The target is the ATP synthase epsilon chain from Bacteria candidate phyla.

Target sequence: MHVTLVTLSGTRYDDVAKEVRLATPNGAMVVLPYHEPMTAVTTAGAVIIVDKVGEEEVFASYGGLMEVSENSVRLLLDEADHARDLVEEEIKEALESAIQLKAKAKDQTELTEAQRLIDRHEVRLGVAQLRRKTRR

Starting binder: MFLLKGRSGGVFFVEIDPDRLPEFAEQYNVVDAVEVPDDYDYSGLDPDDPPAIFAAALEFARR

The two are predicted to dock like this:
Amino acid sequence: MHVTLVTLSGTRYDDVAKEVRLATPNGAMVVLPYHEPMTAVTTAGAVIIVDKVGEEEVFASYGGLMEVSENSVRLLLDEADHARDLVEEEIKEALESAIQLKAKAKDQTELTEAQRLIDRHEVRLGVAQLRRKTRR
Amino acid sequence: MFLLKGRSGGVFFVEIDPDRLPEFAEQYNVVDAVEVPDDYDYSGLDPDDPPAIFAAALEFARR
């Protein structure tokens, strides 16, 4: 199964894989070779790509689109942060700061922005914790 | 979670609320399903062999 992960900053994955795990509005999915053709919206969460030898590439994603056809998976994401670039303690500090911004929000615009930051850092924290399970 | 089989014979896993499964299955041409634990281990199966994957899940679920 060929997997392509593209963001606004360029291609982040383009190789053969045996499995893709991701979040959708219906729930977490595991895409295997010969998956039924599908186009689905992806939601915030981890994207995990497992290559033919079992090595995992893990990204924090904040939404996008998945297209499955002809034994190929295309992930079109606004952003994707590789798990190796995530530092759990920095994320916890950023999350705490975002919570304080929400507590100090004076109008709906500030409240919405603060909540967006909270949601974003919660995804990043979850992905950083997944990396610990993969021996690092 | 559920292991789903499509009309073309391919399989995939989804963690979906059972109440939403009928609607999801109609949308994506799913013709069969088997429920497995969220920690179900399929790592020993050949990902290029959908019939074997589905059969193993059926056997597991009937134990």

All structures and binding outcomes here are computed predictions, with no measured affinity behind them.

## Step 1: Position 24

What does F24Y do in the binder's first helix?

Prediction: Little changes, and the starting design remains the current lead. Either ring rests against the target's Asn26, and the added hydroxyl finds no new partner.

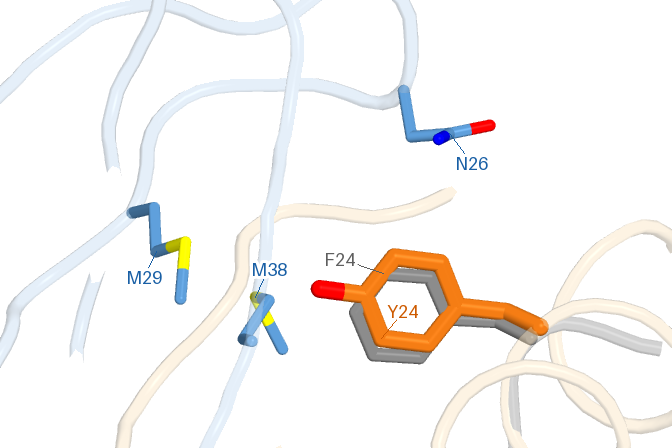
F24Y near target Asn26, Met29 and Met38, with the old side chain in gray, the new one in orange and the target's residues in blue. Dashes in these pictures mark polar contacts in a single prediction; the description keeps to bonds found in a majority of the models.

## Step 2: Position 48

Does it matter if D48N removes a charge from a binder loop?

Prediction: The variant is about level with the current lead, which stays. Asn48 keeps the aspartate's contact with target Tyr34 and also reaches Pro33, so the charge seems dispensable at this stage.

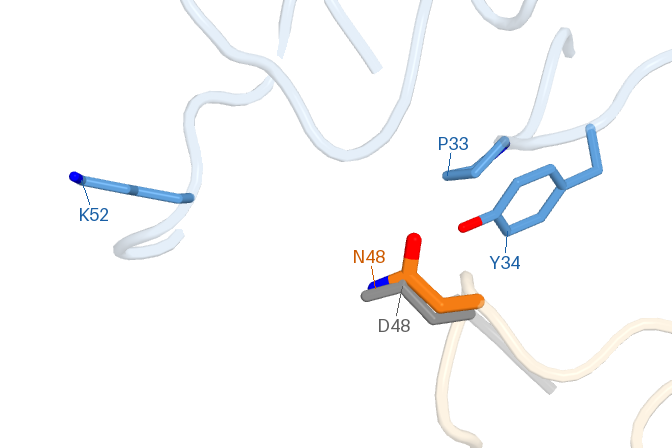
D48N with target Pro33, Tyr34 and Lys52.

## Step 3: Position 16

How does the binder respond to I16P, in the loop after its second strand?

Prediction: A large predicted loss rules it out. Ile16 lies against target Asn26, while the proline variant cannot be placed reliably on the target. Proline restricts the backbone and may distort the exit from the strand.

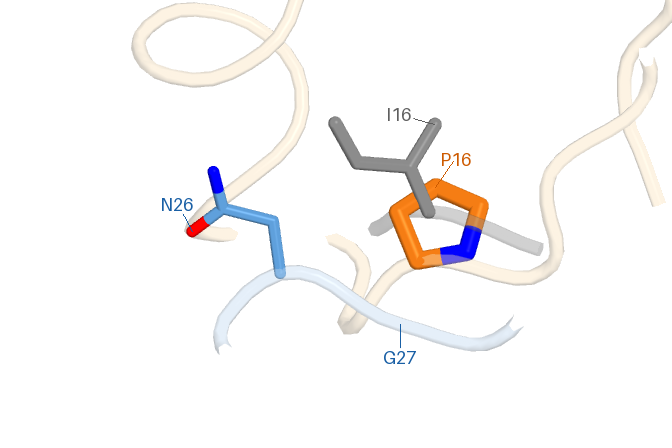
I16P beside target Asn26 and Gly27.

## Step 4: Position 14

What comes of V14L in the binder's second strand?

Prediction: It brings a predicted gain and becomes the current lead. Valine and leucine both touch target Met29. The partner is unchanged, but the longer leucine probably fits more snugly against that flexible, nonpolar side chain.

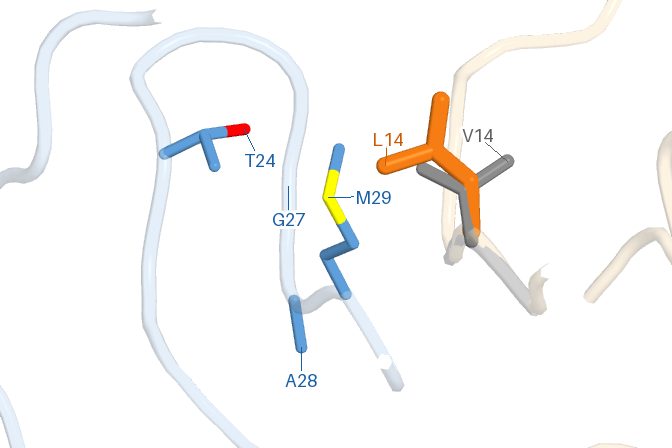
V14L with target Thr24, Gly27, Ala28 and Met29.

## Step 5: Positions 12 and 42

What if F12Q, in the second strand, is paired with Y42D, in a loop?

Prediction: The pair gives a predicted loss and is dropped. Binder Phe12 touches target Met29, His35 and Met38; glutamine hydrogen-bonds to His35 but leaves both methionines. Binder Asp42 replaces a hydrogen bond to target Glu19 with a like charge beside it. Lost nonpolar contact, repulsion or both could be responsible.

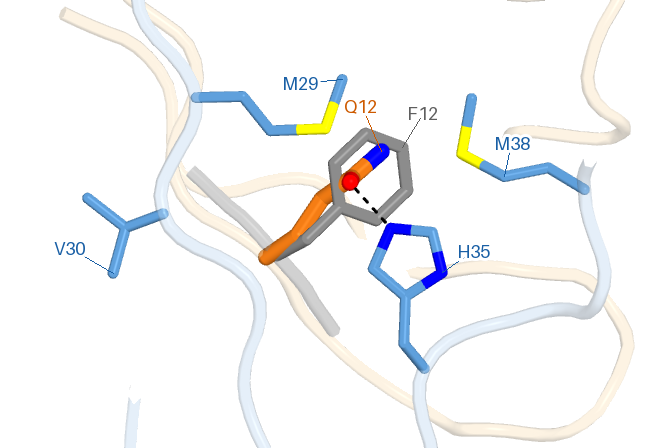
F12Q among target Met29, Val30, His35 and Met38.

## Step 6: Position 42

How does Y42R fare on its own?

Prediction: It is roughly a tie, so the current lead keeps Tyr42. Arginine turns the hydrogen bond with target Glu19 into a salt bridge and touches Val30, but it also comes near the target's positive Arg21. Attraction and repulsion may cancel.

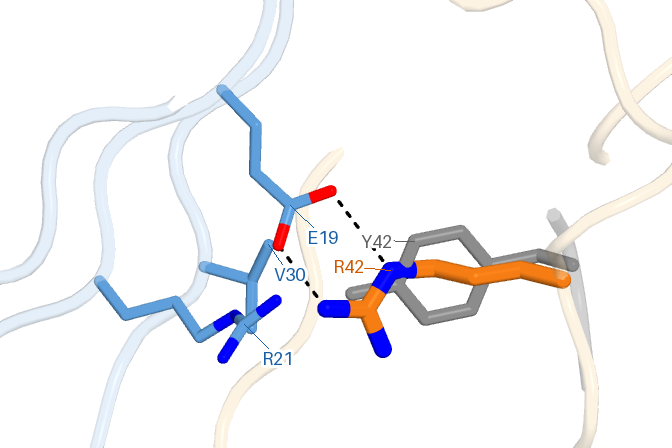
Y42R with target Glu19, Arg21 and Val30.

## Step 7: Position 16

What happens when I16A shortens this loop side chain?

Prediction: The result is a predicted loss, and Ile16 stays. Alanine hardly reaches target Asn26, and binder Phe12 loses contact with target Met38. New hydrogen bonds from binder Gln27 and Tyr28 to Asn26 apparently do not compensate, which suggests that isoleucine's bulk helps seat the binder.

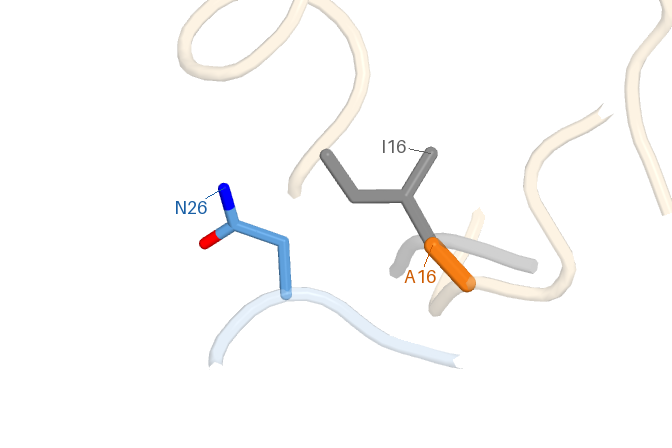
I16A beside target Asn26.

## Step 8: Positions 13, 16 and 28

What do F13Y, I16V and Y28D do together?

Prediction: They cause a large predicted loss, and none is kept. In the current lead, Phe13 lies against target Val30 and Leu32, Ile16 against target Asn26, and Tyr28 against target Met38. The variant has no dependable modelled placement. Each substitution adds polarity or removes bulk at a contact, but their effects cannot be separated.

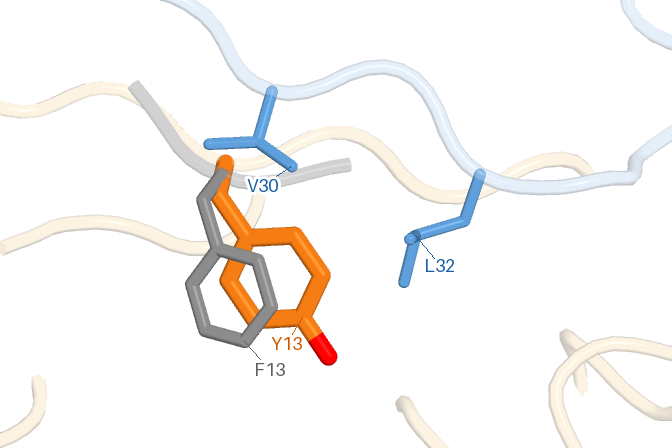
F13Y with target Val30 and Leu32.

## Step 9: Positions 6, 14 and 48

Where does combining G6D, in the first strand, with L14A and D48N leave the design?

Prediction: It shows a predicted loss, so the current lead stands. Binder Ala14 only grazes target Met29, which leucine covers. Binder Asp6 hydrogen-bonds to the backbone of target Glu36 but brings two negative charges together, even as binder Arg7 gains a salt bridge there. Step 4 makes the smaller side chain at 14 a plausible cause, though it is not isolated here.

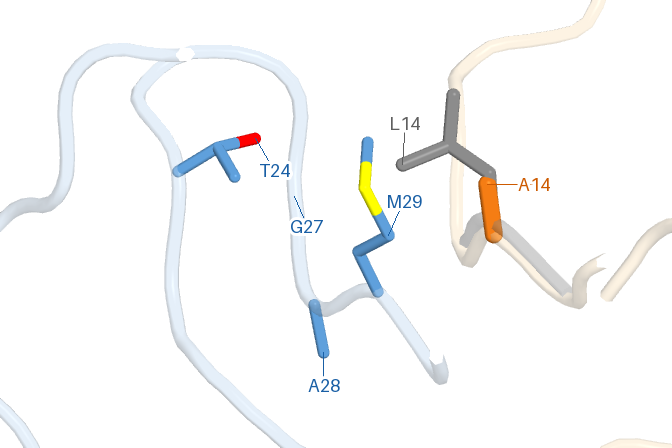
L14A with target Thr24, Gly27, Ala28 and Met29.

## Step 10: Position 12

What does F12M do by exchanging a ring for a flexible chain?

Prediction: A predicted gain makes this the current lead. Binder Met12 keeps all of phenylalanine's target partners, Met29, His35 and Met38. Elsewhere, binder Ser8 settles against target Glu36, and binder Phe24 against target Met29. Methionine may mold to the patch better than a rigid ring while remaining nonpolar, unlike the glutamine of step 5.

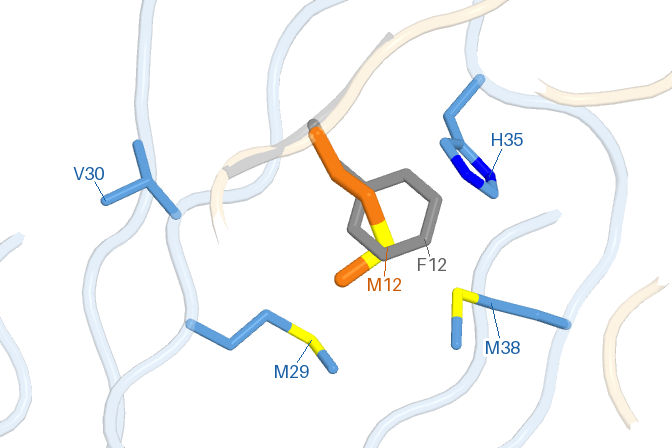
F12M among target Met29, Val30, His35 and Met38.

## Step 11: Positions 13 and 17

How do F13R, in the second strand, and D17E, in the following loop, work out?

Prediction: Both are set aside after a predicted loss. Binder Arg13 preserves the backbone pairing with target Val30, but gives up Leu32 and approaches the target's Arg21. Binder Glu17 has no lasting contact, where aspartate brushes target Asn26, and binder Tyr42 loses target Glu19. Putting a charge on a nonpolar patch is the likelier problem.

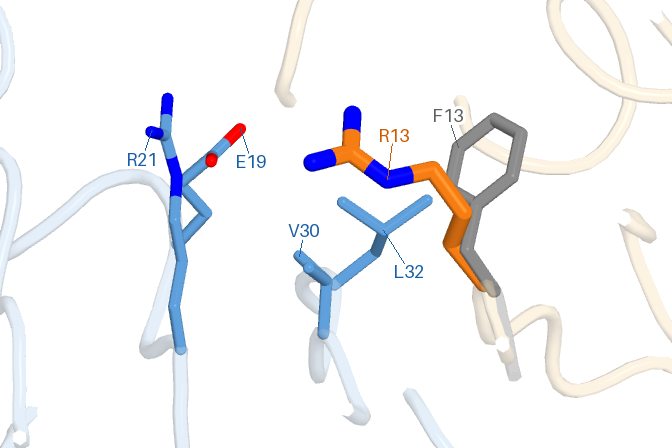
F13R with target Glu19, Arg21, Val30 and Leu32.

## Step 12: Position 10

What follows from G10P, early in the second strand?

Prediction: The predicted loss is large, and glycine stays. Binder Gly10 only skims target Tyr34, His35 and Glu36, yet with proline no convincing complex emerges. Proline lacks a backbone NH and cannot adopt many of glycine's conformations, so the backbone is probably what matters here.

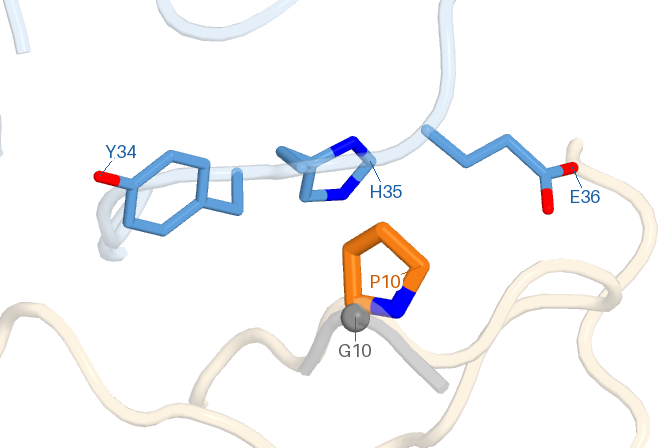
G10P beside target Tyr34, His35 and Glu36.

## Step 13: Positions 15 and 24

What if E15K, in the second strand, accompanies F24Y?

Prediction: Together they yield a predicted gain and enter the current lead. Binder Lys15 keeps the backbone hydrogen bond to target Ala28, without glutamate's additional packing. The binder's ring at 24 shifts from target Met29 to Asn26, and binder Leu14 gains target Asn26 and Gly27. F24Y alone is neutral in step 1, hinting at a role for Lys15, but that comparison uses a different background.

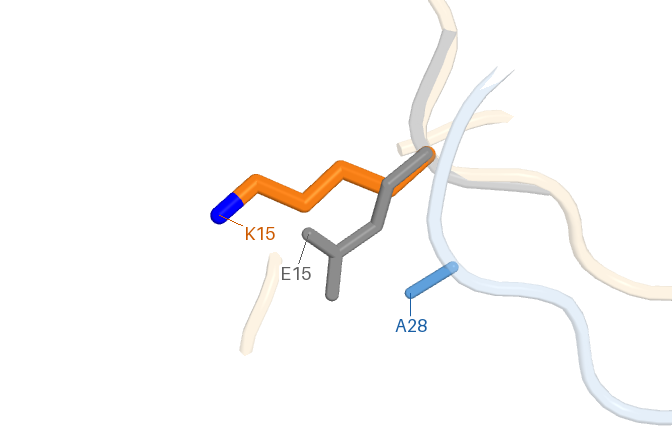
E15K beside target Ala28.

## Step 14: Positions 27 and 42

What is the effect of Q27R, in the first helix, together with Y42R?

Prediction: This is a predicted loss, and neither is carried forward. Binder Arg42 again trades tyrosine's hydrogen bond for a salt bridge with target Glu19, close to target Arg21. Neither glutamine nor arginine at binder position 27 holds a steady target contact, so the contacts do not explain the loss.

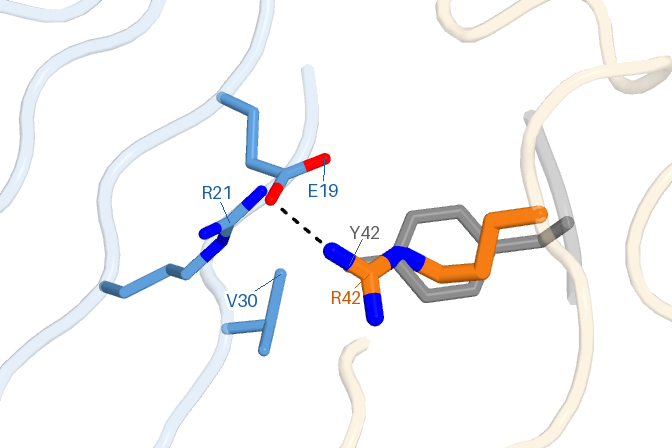
Y42R near target Glu19, Arg21 and Val30.

## Step 15: Positions 6, 28 and 42

How does the design fare with G6K, Y28Q and Y42R?

Prediction: The trio earns a predicted gain and becomes the current lead. Where glycine scarcely meets target Glu36, binder Lys6 lies along His35 and Glu36 and hydrogen-bonds to His35. Binder Gly9 and Asn29 gain hydrogen bonds to Glu36, while Gly10 loses its own. Binder position 28 touches the target only lightly before and after, and Arg42 bridges to target Glu19 as in step 6. A lysine beside an acidic residue is an appealing explanation, but the credit belongs to the combination.

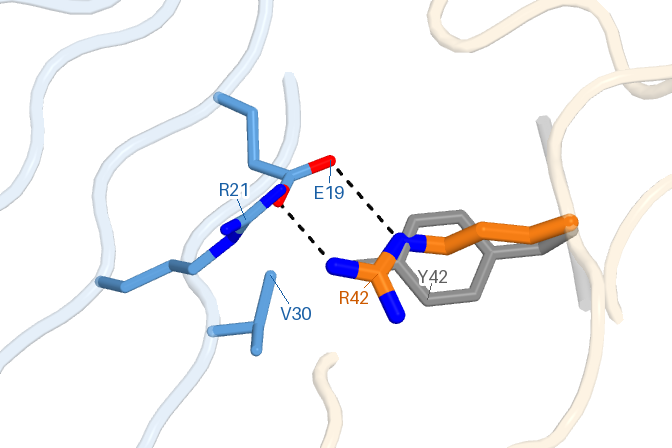
Y42R alongside target Glu19, Arg21 and Val30.

## Step 16: Position 53

Does I53V make a difference in the binder's second helix?

Prediction: There is no clear change, so Ile53 is retained. Both side chains only brush target Leu32, so the missing methyl group probably has little to contribute.

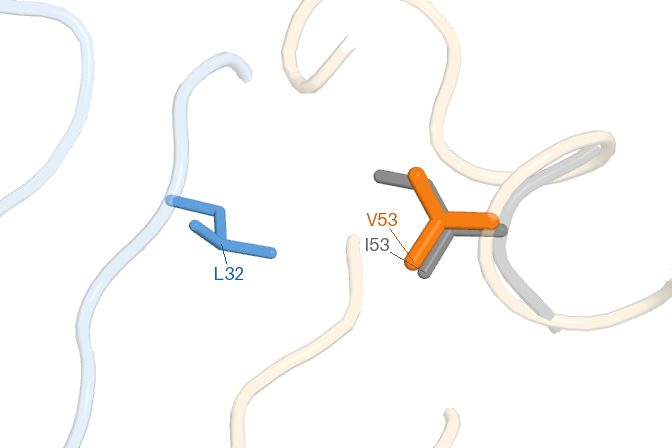
I53V near target Leu32.

## Step 17: Position 42

What happens when R42V puts a short, branched side chain in this loop?

Prediction: A large predicted loss follows, and Arg42 stays. Arginine reaches target Glu19 and Val30, whereas the valine variant has no trustworthy placement. Tyrosine and arginine can both donate a hydrogen bond to Glu19 from a distance, which suggests that this position needs their reach and a donor group.

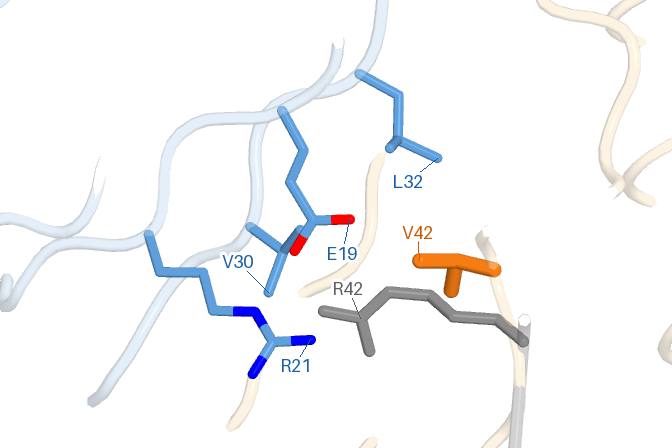
R42V with target Glu19, Arg21, Val30 and Leu32.

## Step 18: Positions 10 and 48

What results from pairing G10N with D48Y?

Prediction: The pair is rejected with a large predicted loss. In the current lead, Gly10 sits lightly by target Tyr34 and His35, while Asp48 touches target Tyr34 and forms a salt bridge with Lys52. The variant's position on the target is uncertain. Crowding at 10 or the exchange of a charge for a bulky ring at 48 could account for that.

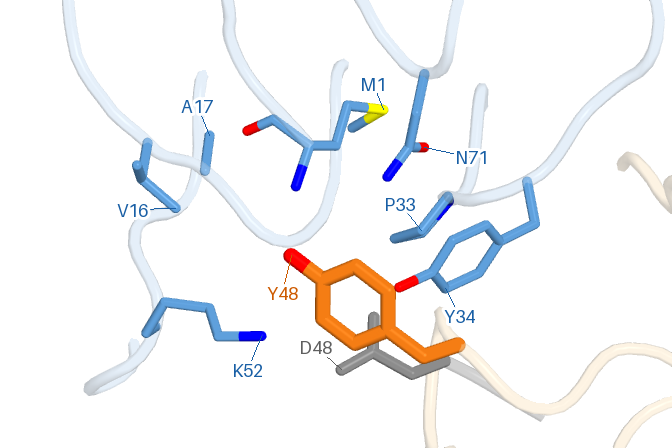
D48Y, overlaid on the earlier design's pose, with target residues including Pro33, Tyr34 and Lys52.

## Step 19: Positions 13, 53 and 58

How does F13P fare alongside I53L and L58E in the second helix?

Prediction: The outcome is a large predicted loss, leaving the current lead unchanged. No reliable complex is modelled. Binder Ile53 and Leu58 have little or no target contact, but Phe13 pairs its backbone with target Val30 and covers Val30 and Leu32. Proline would probably disrupt that pairing, although the helix substitutions could also disturb the fold.

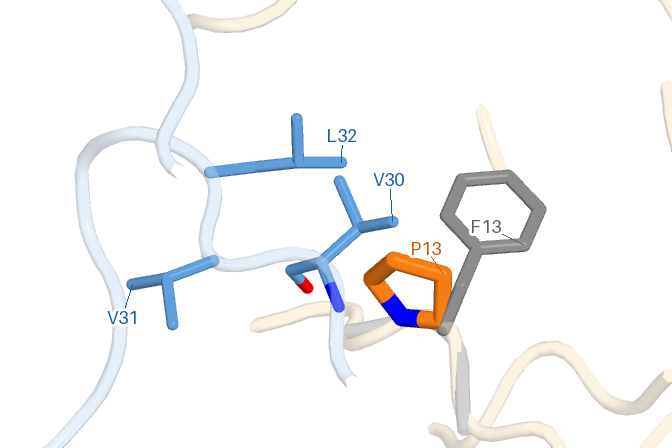
F13P, overlaid on the earlier design's pose, with target Val30, Val31 and Leu32.

## The final design

The best design is the one from step 15. It carries G6K, F12M, V14L, E15K, F24Y, Y28Q and Y42R, for a large predicted gain over the start, and its interface is modelled with confidence.

Final binder: MFLLKKRSGGVMFLKIDPDRLPEYAEQQNVVDAVEVPDDYDRSGLDPDDPPAIFAAALEFARR

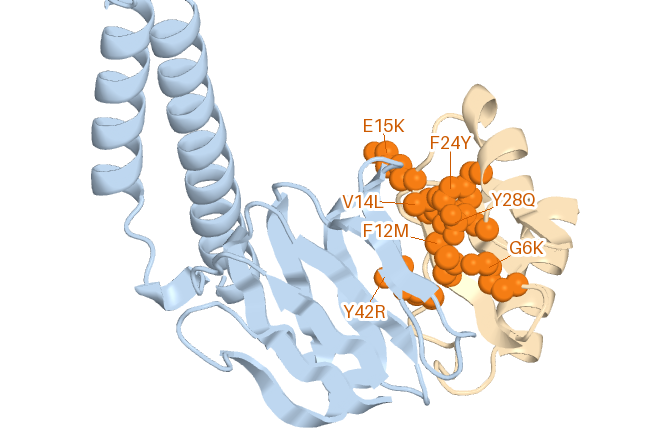
The final complex, with the target in pale blue, the binder in pale orange and the side chains that differ from the start as orange spheres.

## What this target wants

The predictions favor a binder whose second strand pairs with the target's backbone, from binder positions 13 and 15 to target Val30 and Ala28. Along that strand they favor sizeable nonpolar side chains: Met12 against target Met29, His35 and Met38, Phe13 against target Val30 and Leu32, and Leu14 against target Met29.

Polar contacts surround this core. Binder position 42 does best with a long hydrogen-bond donor, tyrosine or arginine, facing target Glu19. Binder residues 6 to 9 engage target His35 and Glu36, and binder Asp48 meets target Tyr34 and Lys52. The binder's Lys6, Lys15, Tyr24 and Gln28 are favored only as parts of combinations.

The predictions argue for keeping the binder's Gly10 and Ile16, and against proline in or just after the pairing strand or a short side chain at 42. With less certainty, because the substitutions come in groups, they also disfavor polar or charged residues at 12 and 13 and a small one at 14.